A protein surface crowded with lysines poses an awkward chemical problem. Each lysine ends in a positive charge that is already well solvated by water and sits on a long, flexible hydrocarbon stem, so a binder has to repay the cost of desolvating and immobilizing it. The site studied here, on a transcription regulator AsnC/Lrp ligand binding domain-containing protein, mixed several lysines with small polar, acidic and hydrophobic residues.

The target sequence was: MVVKAYVLVQAQLGMARSVAKAVTKIKGVKMVHAVTGVYDVIAYLELSDMTSLSELVIKKIQSAKGVERTHTAIVV

The starting antibody Fv was: VH: EVQLVESGGGLVQPGGSLRLSCAASGFSVRDYVIHWVRQAPGKGLEWVASIKPQLEATYYADSVKGRFTISADTSKNTAYLQMNSLRAEDTAVYYCAREEGDKDFAYWGQGTLVTVSS VL: DIQMTQSPSSLSASVGDRVTITCRASQSIDYDLAWYQQKPGKAPKLLIYSATKLQSGVPSRFSGSRSGTDFTLTISSLQPEDFATYYCQQDYDPLYTFGQGTKVEIK

In silico complex, binder last:
């Protein structure tokens, strides 16, 4: 059973590419793109459960250098 | 259903080259992280390399960086480990493994033996 | 990189015994640790992921726990099929490292 989610990242000025590169290293991350618009990076994730998803967002993505805030959209 | 089959191991002299294959079935190598993990005779497990094909991202252990190259060919549904400048300490059984979410080594192949000796 | 130190290197036990194997990380790795079982001539098999979560199909006699940087694999009642070598592995850092292994032998 796999939980699928998108994490939308706002990054510090000039750091979208470095944030995207850092996020590619995280387990469960399937795709990452630096993007234009309100958000700077979009990541697609697959994880074992909702607890794993919350921990990954808090411990790995939100803590990455240059990340200011995140929004997580769970795939239904 | 998910299966990984390594091949390409053998005997090679120091300084030589060898390419290992990891043939996948039951999934597309494009969609998953594939790893190589090795085990020297009588020793423990050592991670070697990883590829995330959709991200075009590769990672290597310091012990093999600059000498080994991991790649994937989606049309053949196969991952590869090109090993150059081989050394005696590269002698090991080489396993390929696939991730499943937050499980980095959820599926394993049977391994292929590489022997580097003069 | 992150060093994983397993203890003991080997142990002997009888069927039915409670077996405990410890793995210590050289730095904080949160719950990012997995346990594997390997029998001679076979590939490793995932037992525990995220330090405490049991992999599908693994008997409930296997459990994992964490206290700070110390991680424990417990087999509550050792069975004949549990004689194997056990490895911990950190996945906190994508440069993965394994413990050196613990061989469990029948007494």

Residues were numbered sequentially along each chain, without an antibody numbering scheme. All structures and effects described here came from computational prediction, and real binding may differ. Each candidate was built on and compared with the best design so far, called the reference, which was initially the starting Fv.

The first candidate combined heavy-chain p.Asp31Phe in CDR-H1 with light-chain p.Tyr92Asp in CDR-L3. Asp31 had made a backbone hydrogen bond with target Lys30, while Tyr92 had rested against target Lys60. Predicted binding was reduced, and both swaps were dropped. The complex could not be modelled with confidence, and the loss could not be assigned to either swap.

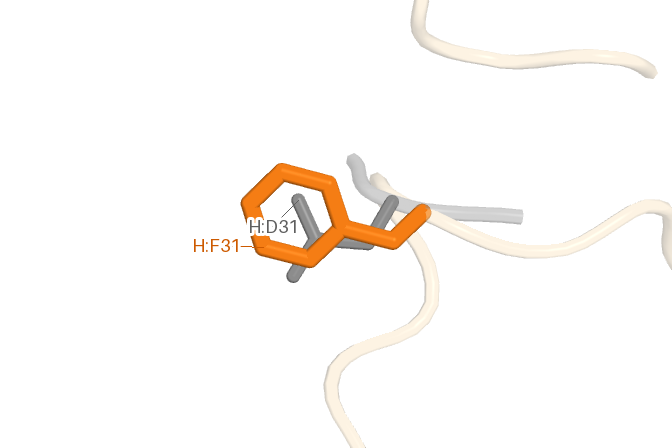
Heavy-chain p.Asp31Phe, with the old side chain in gray and the new in orange; target residues, blue in the close-ups, are too distant to appear here. The close-ups each come from a single predicted structure, whose polar contacts are dashed; the text follows the consensus of the predictions, so the two can differ.

Two CDR-H2 swaps followed, heavy-chain p.Lys52Val and p.Tyr59Asp. Lys52 had hydrogen-bonded to the backbone of target Thr24 and Ile26, and Tyr59 had lain against target Lys25. Together they reduced predicted binding, leaving no dependable pose. Valine has no side-chain hydrogen-bond donor and aspartate offers little packing surface, so either could have been responsible.

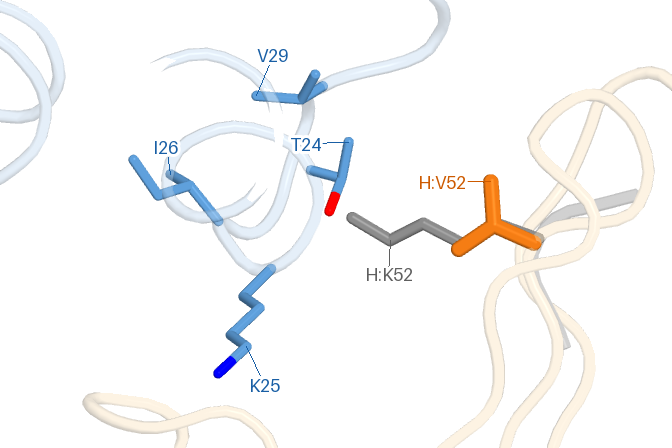
Heavy-chain p.Lys52Val, overlaid on the earlier pose, with target Thr24, Lys25, Ile26 and Val29.

Heavy-chain p.Tyr59Glu, made alone, replaced the ring beside target Lys25 with a carboxylate. Predicted binding was again reduced, and the placement of the Fv became uncertain. Although glutamate could in principle pair with lysine, this position probably benefited more from a broad ring against the lysine's stem.

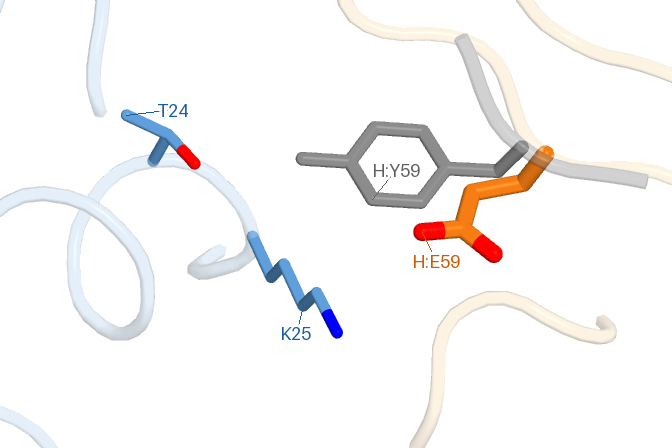
Heavy-chain p.Tyr59Glu with target Thr24 and Lys25.

Light-chain p.Asp91Asn altered a CDR-L3 residue that both packed against target Lys27 and formed a salt bridge with it. The candidate showed reduced predicted binding and was set aside. No reliable structure emerged, but because asparagine is almost the same size as aspartate, the missing charge was the likely cause.

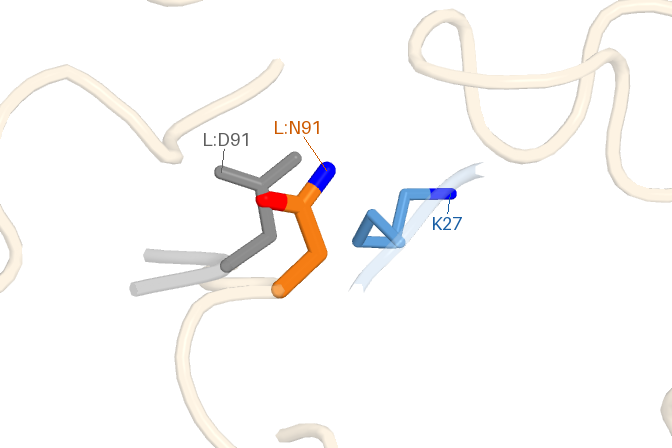
Light-chain p.Asp91Asn with target Lys27.

The same exchange in CDR-L1, light-chain p.Asp30Asn, affected a residue that only grazed target Glu55 and Lys59. Predicted binding was reduced here too, without a trustworthy pose. Such faint contacts did not explain the result, although a longer-range attraction to Lys59 may have been lost.

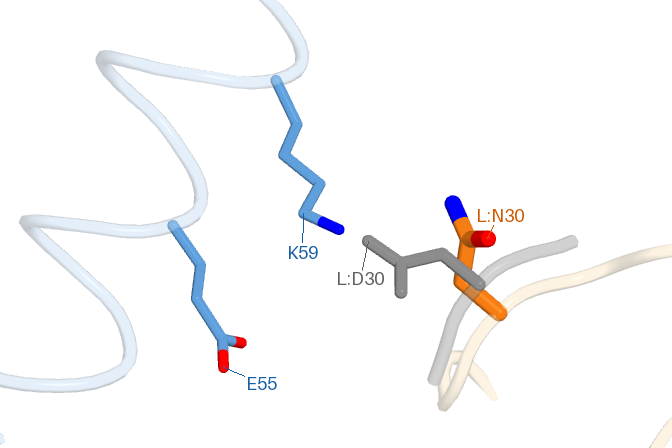
Light-chain p.Asp30Asn with target Glu55 and Lys59.

In CDR-H3, heavy-chain p.Asp102Glu was paired with p.Asp104Asn. Asp102 had packed against target Lys27 and Leu47 and hydrogen-bonded to target Ser48 and Ser52, whereas Asp104 had merely brushed Lys27. The pair reduced predicted binding, so the reference stood. The model settled on no convincing arrangement; the longer glutamate may have overshot the serines, or neutralizing Asp104 may have weakened the attraction to Lys27.

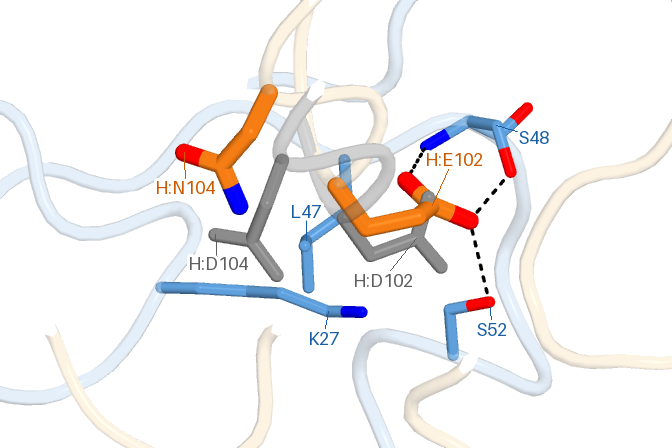
Heavy-chain p.Asp102Glu and p.Asp104Asn with target Lys27, Leu47, Ser48 and Ser52.

Light-chain p.Asp32Asn removed the charge from a CDR-L1 residue that formed salt bridges with target Lys27 and Lys60. Predicted binding was improved, and this candidate became the reference. Asn32 hydrogen-bonded to Lys27, and heavy-chain Asp102 gained a hydrogen bond to the backbone of target Ser48. With other binder aspartates already around Lys27, a neutral amide may have kept a useful polar contact while easing repulsion among the carboxylates.

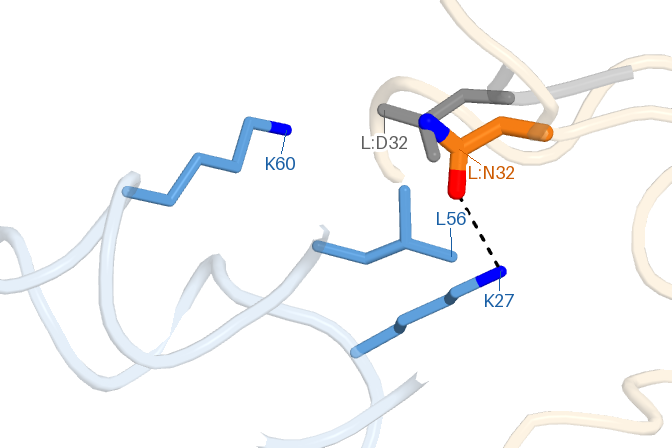
Light-chain p.Asp32Asn with target Lys27, Leu56 and Lys60.

The next candidate joined heavy-chain p.Leu55Met in CDR-H2 to light-chain p.Tyr49Phe in the framework. Leu55 had nestled against target Thr24, Lys30 and Met31, and Tyr49 against target Ser48. Conservative as both swaps were, predicted binding was reduced and neither was kept. With the docking uncertain, the effects of a more flexible side chain and a missing hydroxyl could not be separated.

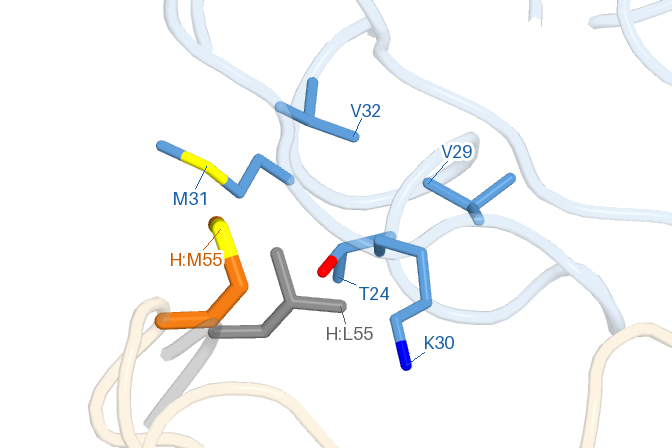
Heavy-chain p.Leu55Met with target Thr24, Val29, Lys30, Met31 and Val32.

Light-chain p.Ser50Asn lengthened a CDR-L2 residue that had scarcely reached target Ser52 and Leu56. This improved predicted binding, and the swap joined Asn32 in the reference. Asn50 hydrogen-bonded to target Lys27 and Ser52 and packed against Leu56. Elsewhere, heavy-chain Tyr59 recovered its contact with target Lys25, while light-chain Lys53 lost its hydrogen bond to Ser52. The amide probably spanned a gap too wide for serine without adding charge near Lys27.

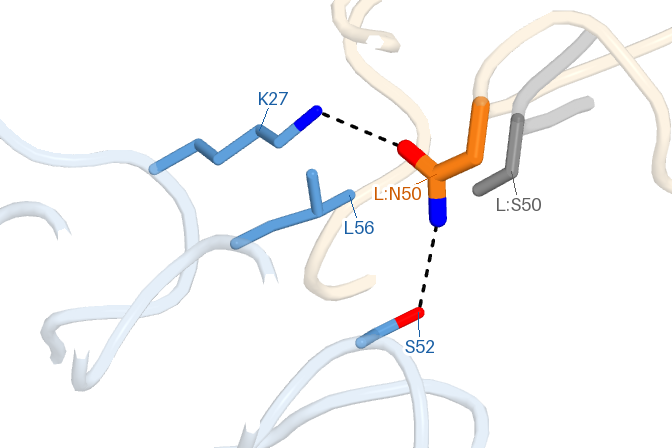
Light-chain p.Ser50Asn with target Lys27, Ser52 and Leu56.

Light-chain p.Asn32Gly then removed the side chain that hydrogen-bonded to target Lys27. Predicted binding was reduced, and Asn32 stayed. Glycine made only marginal contact with Lys27, and a salt bridge that had by then formed between light-chain Asp30 and target Lys59 disappeared. Removing the charge at position 32 thus seemed insufficient: the amide itself was useful, and glycine may also have loosened the loop.

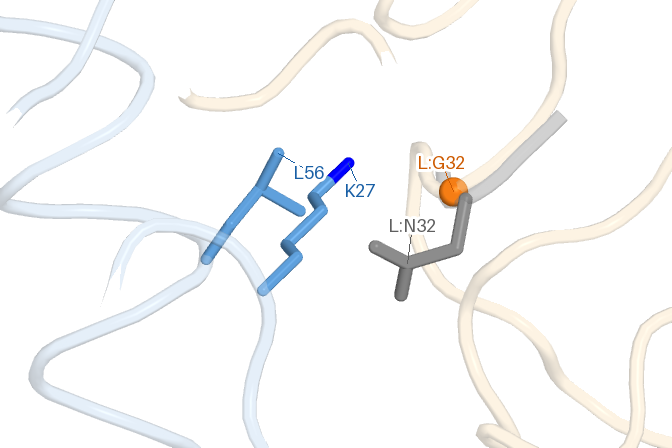
Light-chain p.Asn32Gly with target Lys27 and Leu56.

Light-chain p.Asp91Asn was revisited in this reference, where Asp91 still packed and paired with target Lys27. The reduction in predicted binding was large, and the swap was discarded. Asn91 retained only the packing. Heavy-chain Asp104 took up a salt bridge with Lys27, but heavy-chain Asp102 lost its packing there, light-chain Asn32 its hydrogen bond, and light-chain Asp30 its bridge to target Lys59. Asp91 appeared to hold Lys27 where neighbouring binder residues could reach it.

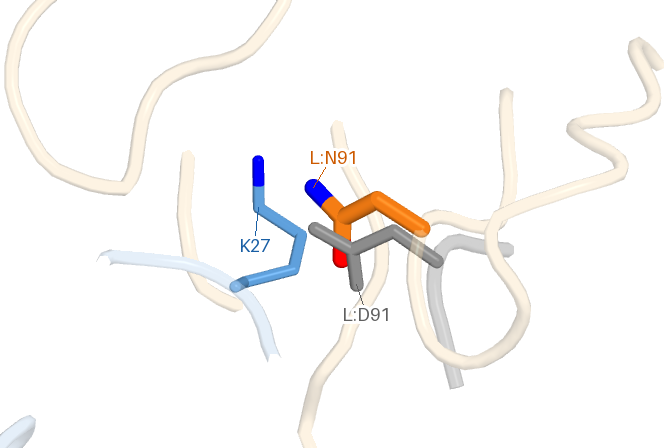
Light-chain p.Asp91Asn with target Lys27.

Light-chain p.Asp30Gln put a longer, neutral side chain in place of the aspartate paired with target Lys59. Predicted binding was sharply reduced, leaving the reference as it was. Gln30 found no stable contact with the target. Since asparagine had also fared worse here, negative charge was the likely requirement.

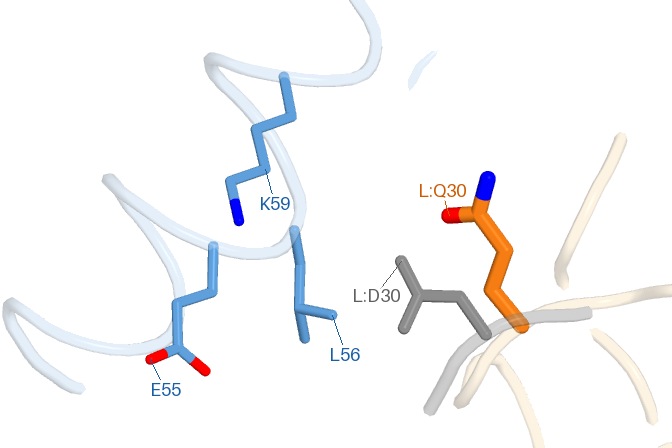
Light-chain p.Asp30Gln with target Glu55, Leu56 and Lys59.

Heavy-chain p.Gly101Tyr in CDR-H3 was then combined with light-chain p.Tyr92Asp. Gly101 had only skimmed target Lys27, Gly28, Glu46 and Leu47; Tyr92 had packed against target Lys60 and made a backbone hydrogen bond with it. The combination improved predicted binding and became the reference. Tyr101 lay across target Val2, Glu46 and Leu47, while Asp92 kept the backbone bond and added a salt bridge to Lys60. Both the newly covered surface and the ion pair were plausible contributors, but neither swap was tested alone.

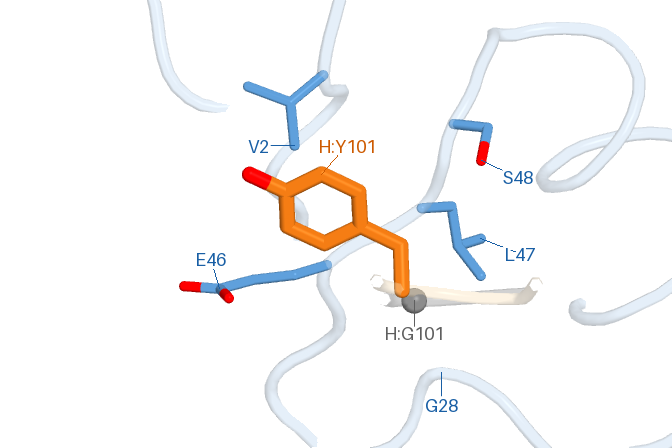
Heavy-chain p.Gly101Tyr with target Val2, Gly28, Glu46, Leu47 and Ser48.

With an aspartate now next to it in CDR-L3, light-chain Asp91, still packed against and bridged to target Lys27, again underwent p.Asp91Asn. Predicted binding was greatly reduced, so Asp91 was retained. Asn91 did hydrogen-bond to Lys27, but a neutral bond apparently could not replace the ion pair, even with another acid close by.

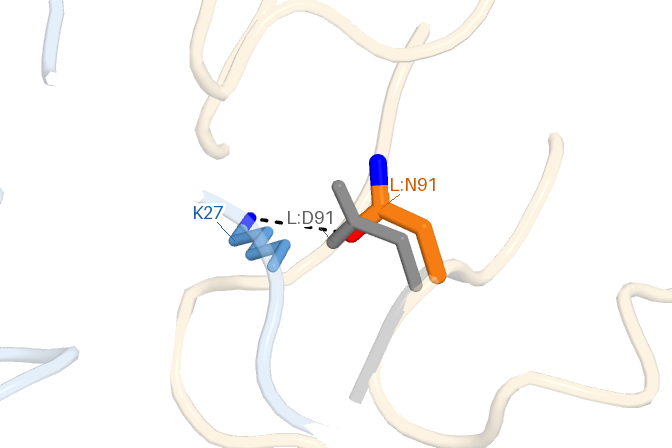
Light-chain p.Asp91Asn with target Lys27.

Light-chain p.Tyr49Glu changed a framework residue that now lay only lightly against target Ser48 and Asp49. A large reduction in predicted binding followed, and the swap was rejected. No credible pose was available to explain it. The new carboxylate may have repelled target Asp49, or the tyrosine may have been supporting the nearby binder loops.

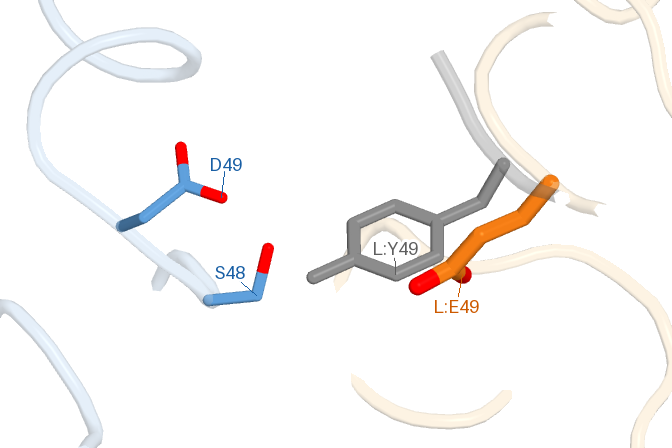
Light-chain p.Tyr49Glu with target Ser48 and Asp49.

Heavy-chain p.Leu55Ile moved the branch point of a side chain that packed against target Thr24, Val29, Lys30 and Met31. Predicted binding was reduced, and leucine remained. Ile55 reached only Thr24 and Met31, although heavy-chain Lys52 regained a hydrogen bond to the backbone of target Ile26. The patch seemed to select for shape as well as hydrophobicity, with branching close to the backbone fitting less well.

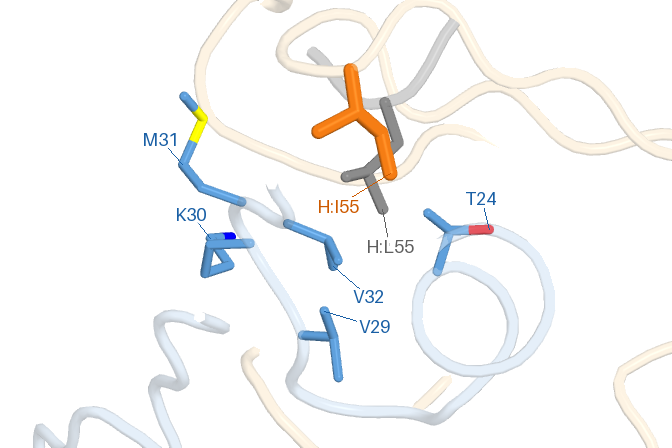
Heavy-chain p.Leu55Ile with target Thr24, Val29, Lys30, Met31 and Val32.

Light-chain p.Asn32Glu placed a longer, charged side chain at the position that hydrogen-bonded to target Lys27. The result was reduced predicted binding, and the reference was kept. Glu32 instead packed against target Leu56 and Lys60 and formed a salt bridge with the latter. Heavy-chain Lys52 and light-chain Asp93 gained contacts with target Lys25, and heavy-chain Asp104 bridged to Lys27. However, light-chain Asn50 lost its hydrogen bond to Lys27, light-chain Asp92 its backbone bond with Lys60, and heavy-chain Leu55 its contact with target Val29. The new ion pairs apparently did not repay this rearrangement.

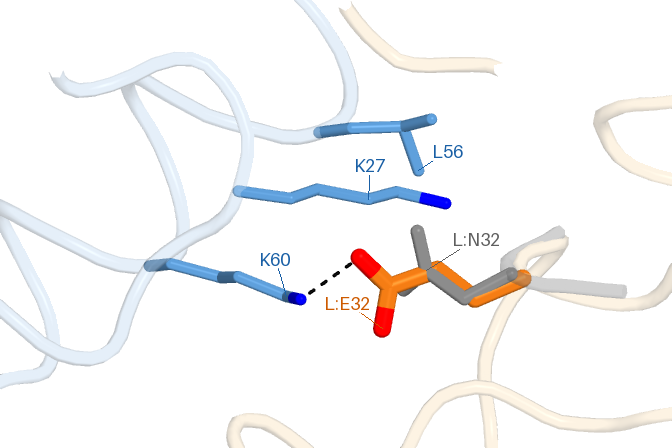
Light-chain p.Asn32Glu with target Lys27, Leu56 and Lys60.

Heavy-chain p.Tyr101Val shrank the side chain covering target Val2, Glu46 and Leu47. This reduced predicted binding and was not carried forward. Val101 touched target Leu47 and Ser48, while heavy-chain Leu55 lost target Val29 and heavy-chain Asp102 lost its bond to the Ser48 backbone. Valine was probably too short to cover the surface that the ring had spanned.

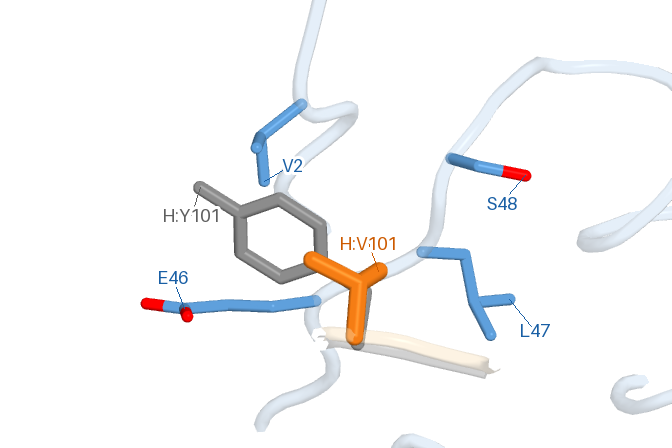
Heavy-chain p.Tyr101Val with target Val2, Glu46, Leu47 and Ser48.

The best design overall therefore carried heavy-chain p.Gly101Tyr and light-chain p.Asp32Asn, p.Ser50Asn and p.Tyr92Asp. Its predicted binding was greatly improved over the starting Fv, although its interface was modelled with only moderate confidence.

Its sequence was: VH: EVQLVESGGGLVQPGGSLRLSCAASGFSVRDYVIHWVRQAPGKGLEWVASIKPQLEATYYADSVKGRFTISADTSKNTAYLQMNSLRAEDTAVYYCAREEYDKDFAYWGQGTLVTVSS VL: DIQMTQSPSSLSASVGDRVTITCRASQSIDYNLAWYQQKPGKAPKLLIYNATKLQSGVPSRFSGSRSGTDFTLTISSLQPEDFATYYCQQDDDPLYTFGQGTKVEIK

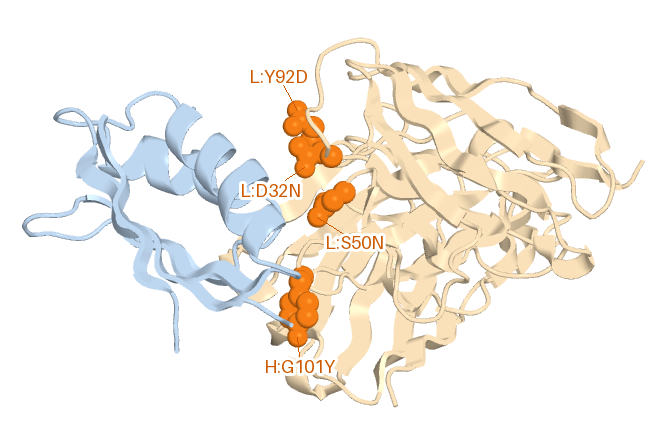
The final complex, with the target in pale blue, the binder in pale orange and the side chains that differ from the start as orange spheres.

Taken together, the predictions favored a binder organized around target Lys27, with an aspartate at light-chain 91 to pair with it and neutral asparagines at light-chain 32 and 50 to hydrogen-bond to it. Heavy-chain Asp102 packed alongside and bonded to target Ser48 and Ser52. Farther out, they favored an aspartate at light-chain 30 for target Lys59, and were compatible with another at light-chain 92 for target Lys60. Heavy-chain Glu99 paired with target Lys30 and light-chain Lys53 with target Asp49, although neither was varied.

For packing, the predictions favored a large aromatic side chain at heavy-chain 101 over target Val2, Glu46 and Leu47, leucine at heavy-chain 55 against target Thr24 and Val29 to Met31, and tyrosines at heavy-chain 59 and light-chain 49. They disfavored neutralizing light-chain 30 or 91, putting an acid or glycine at light-chain 32, replacing either of those two tyrosines with glutamate, and using isoleucine at heavy-chain 55 or valine at heavy-chain 101. Despite the site's many lysines, negative charge was predicted to help only at particular positions, with amides and well-fitted nonpolar surfaces preferred between them.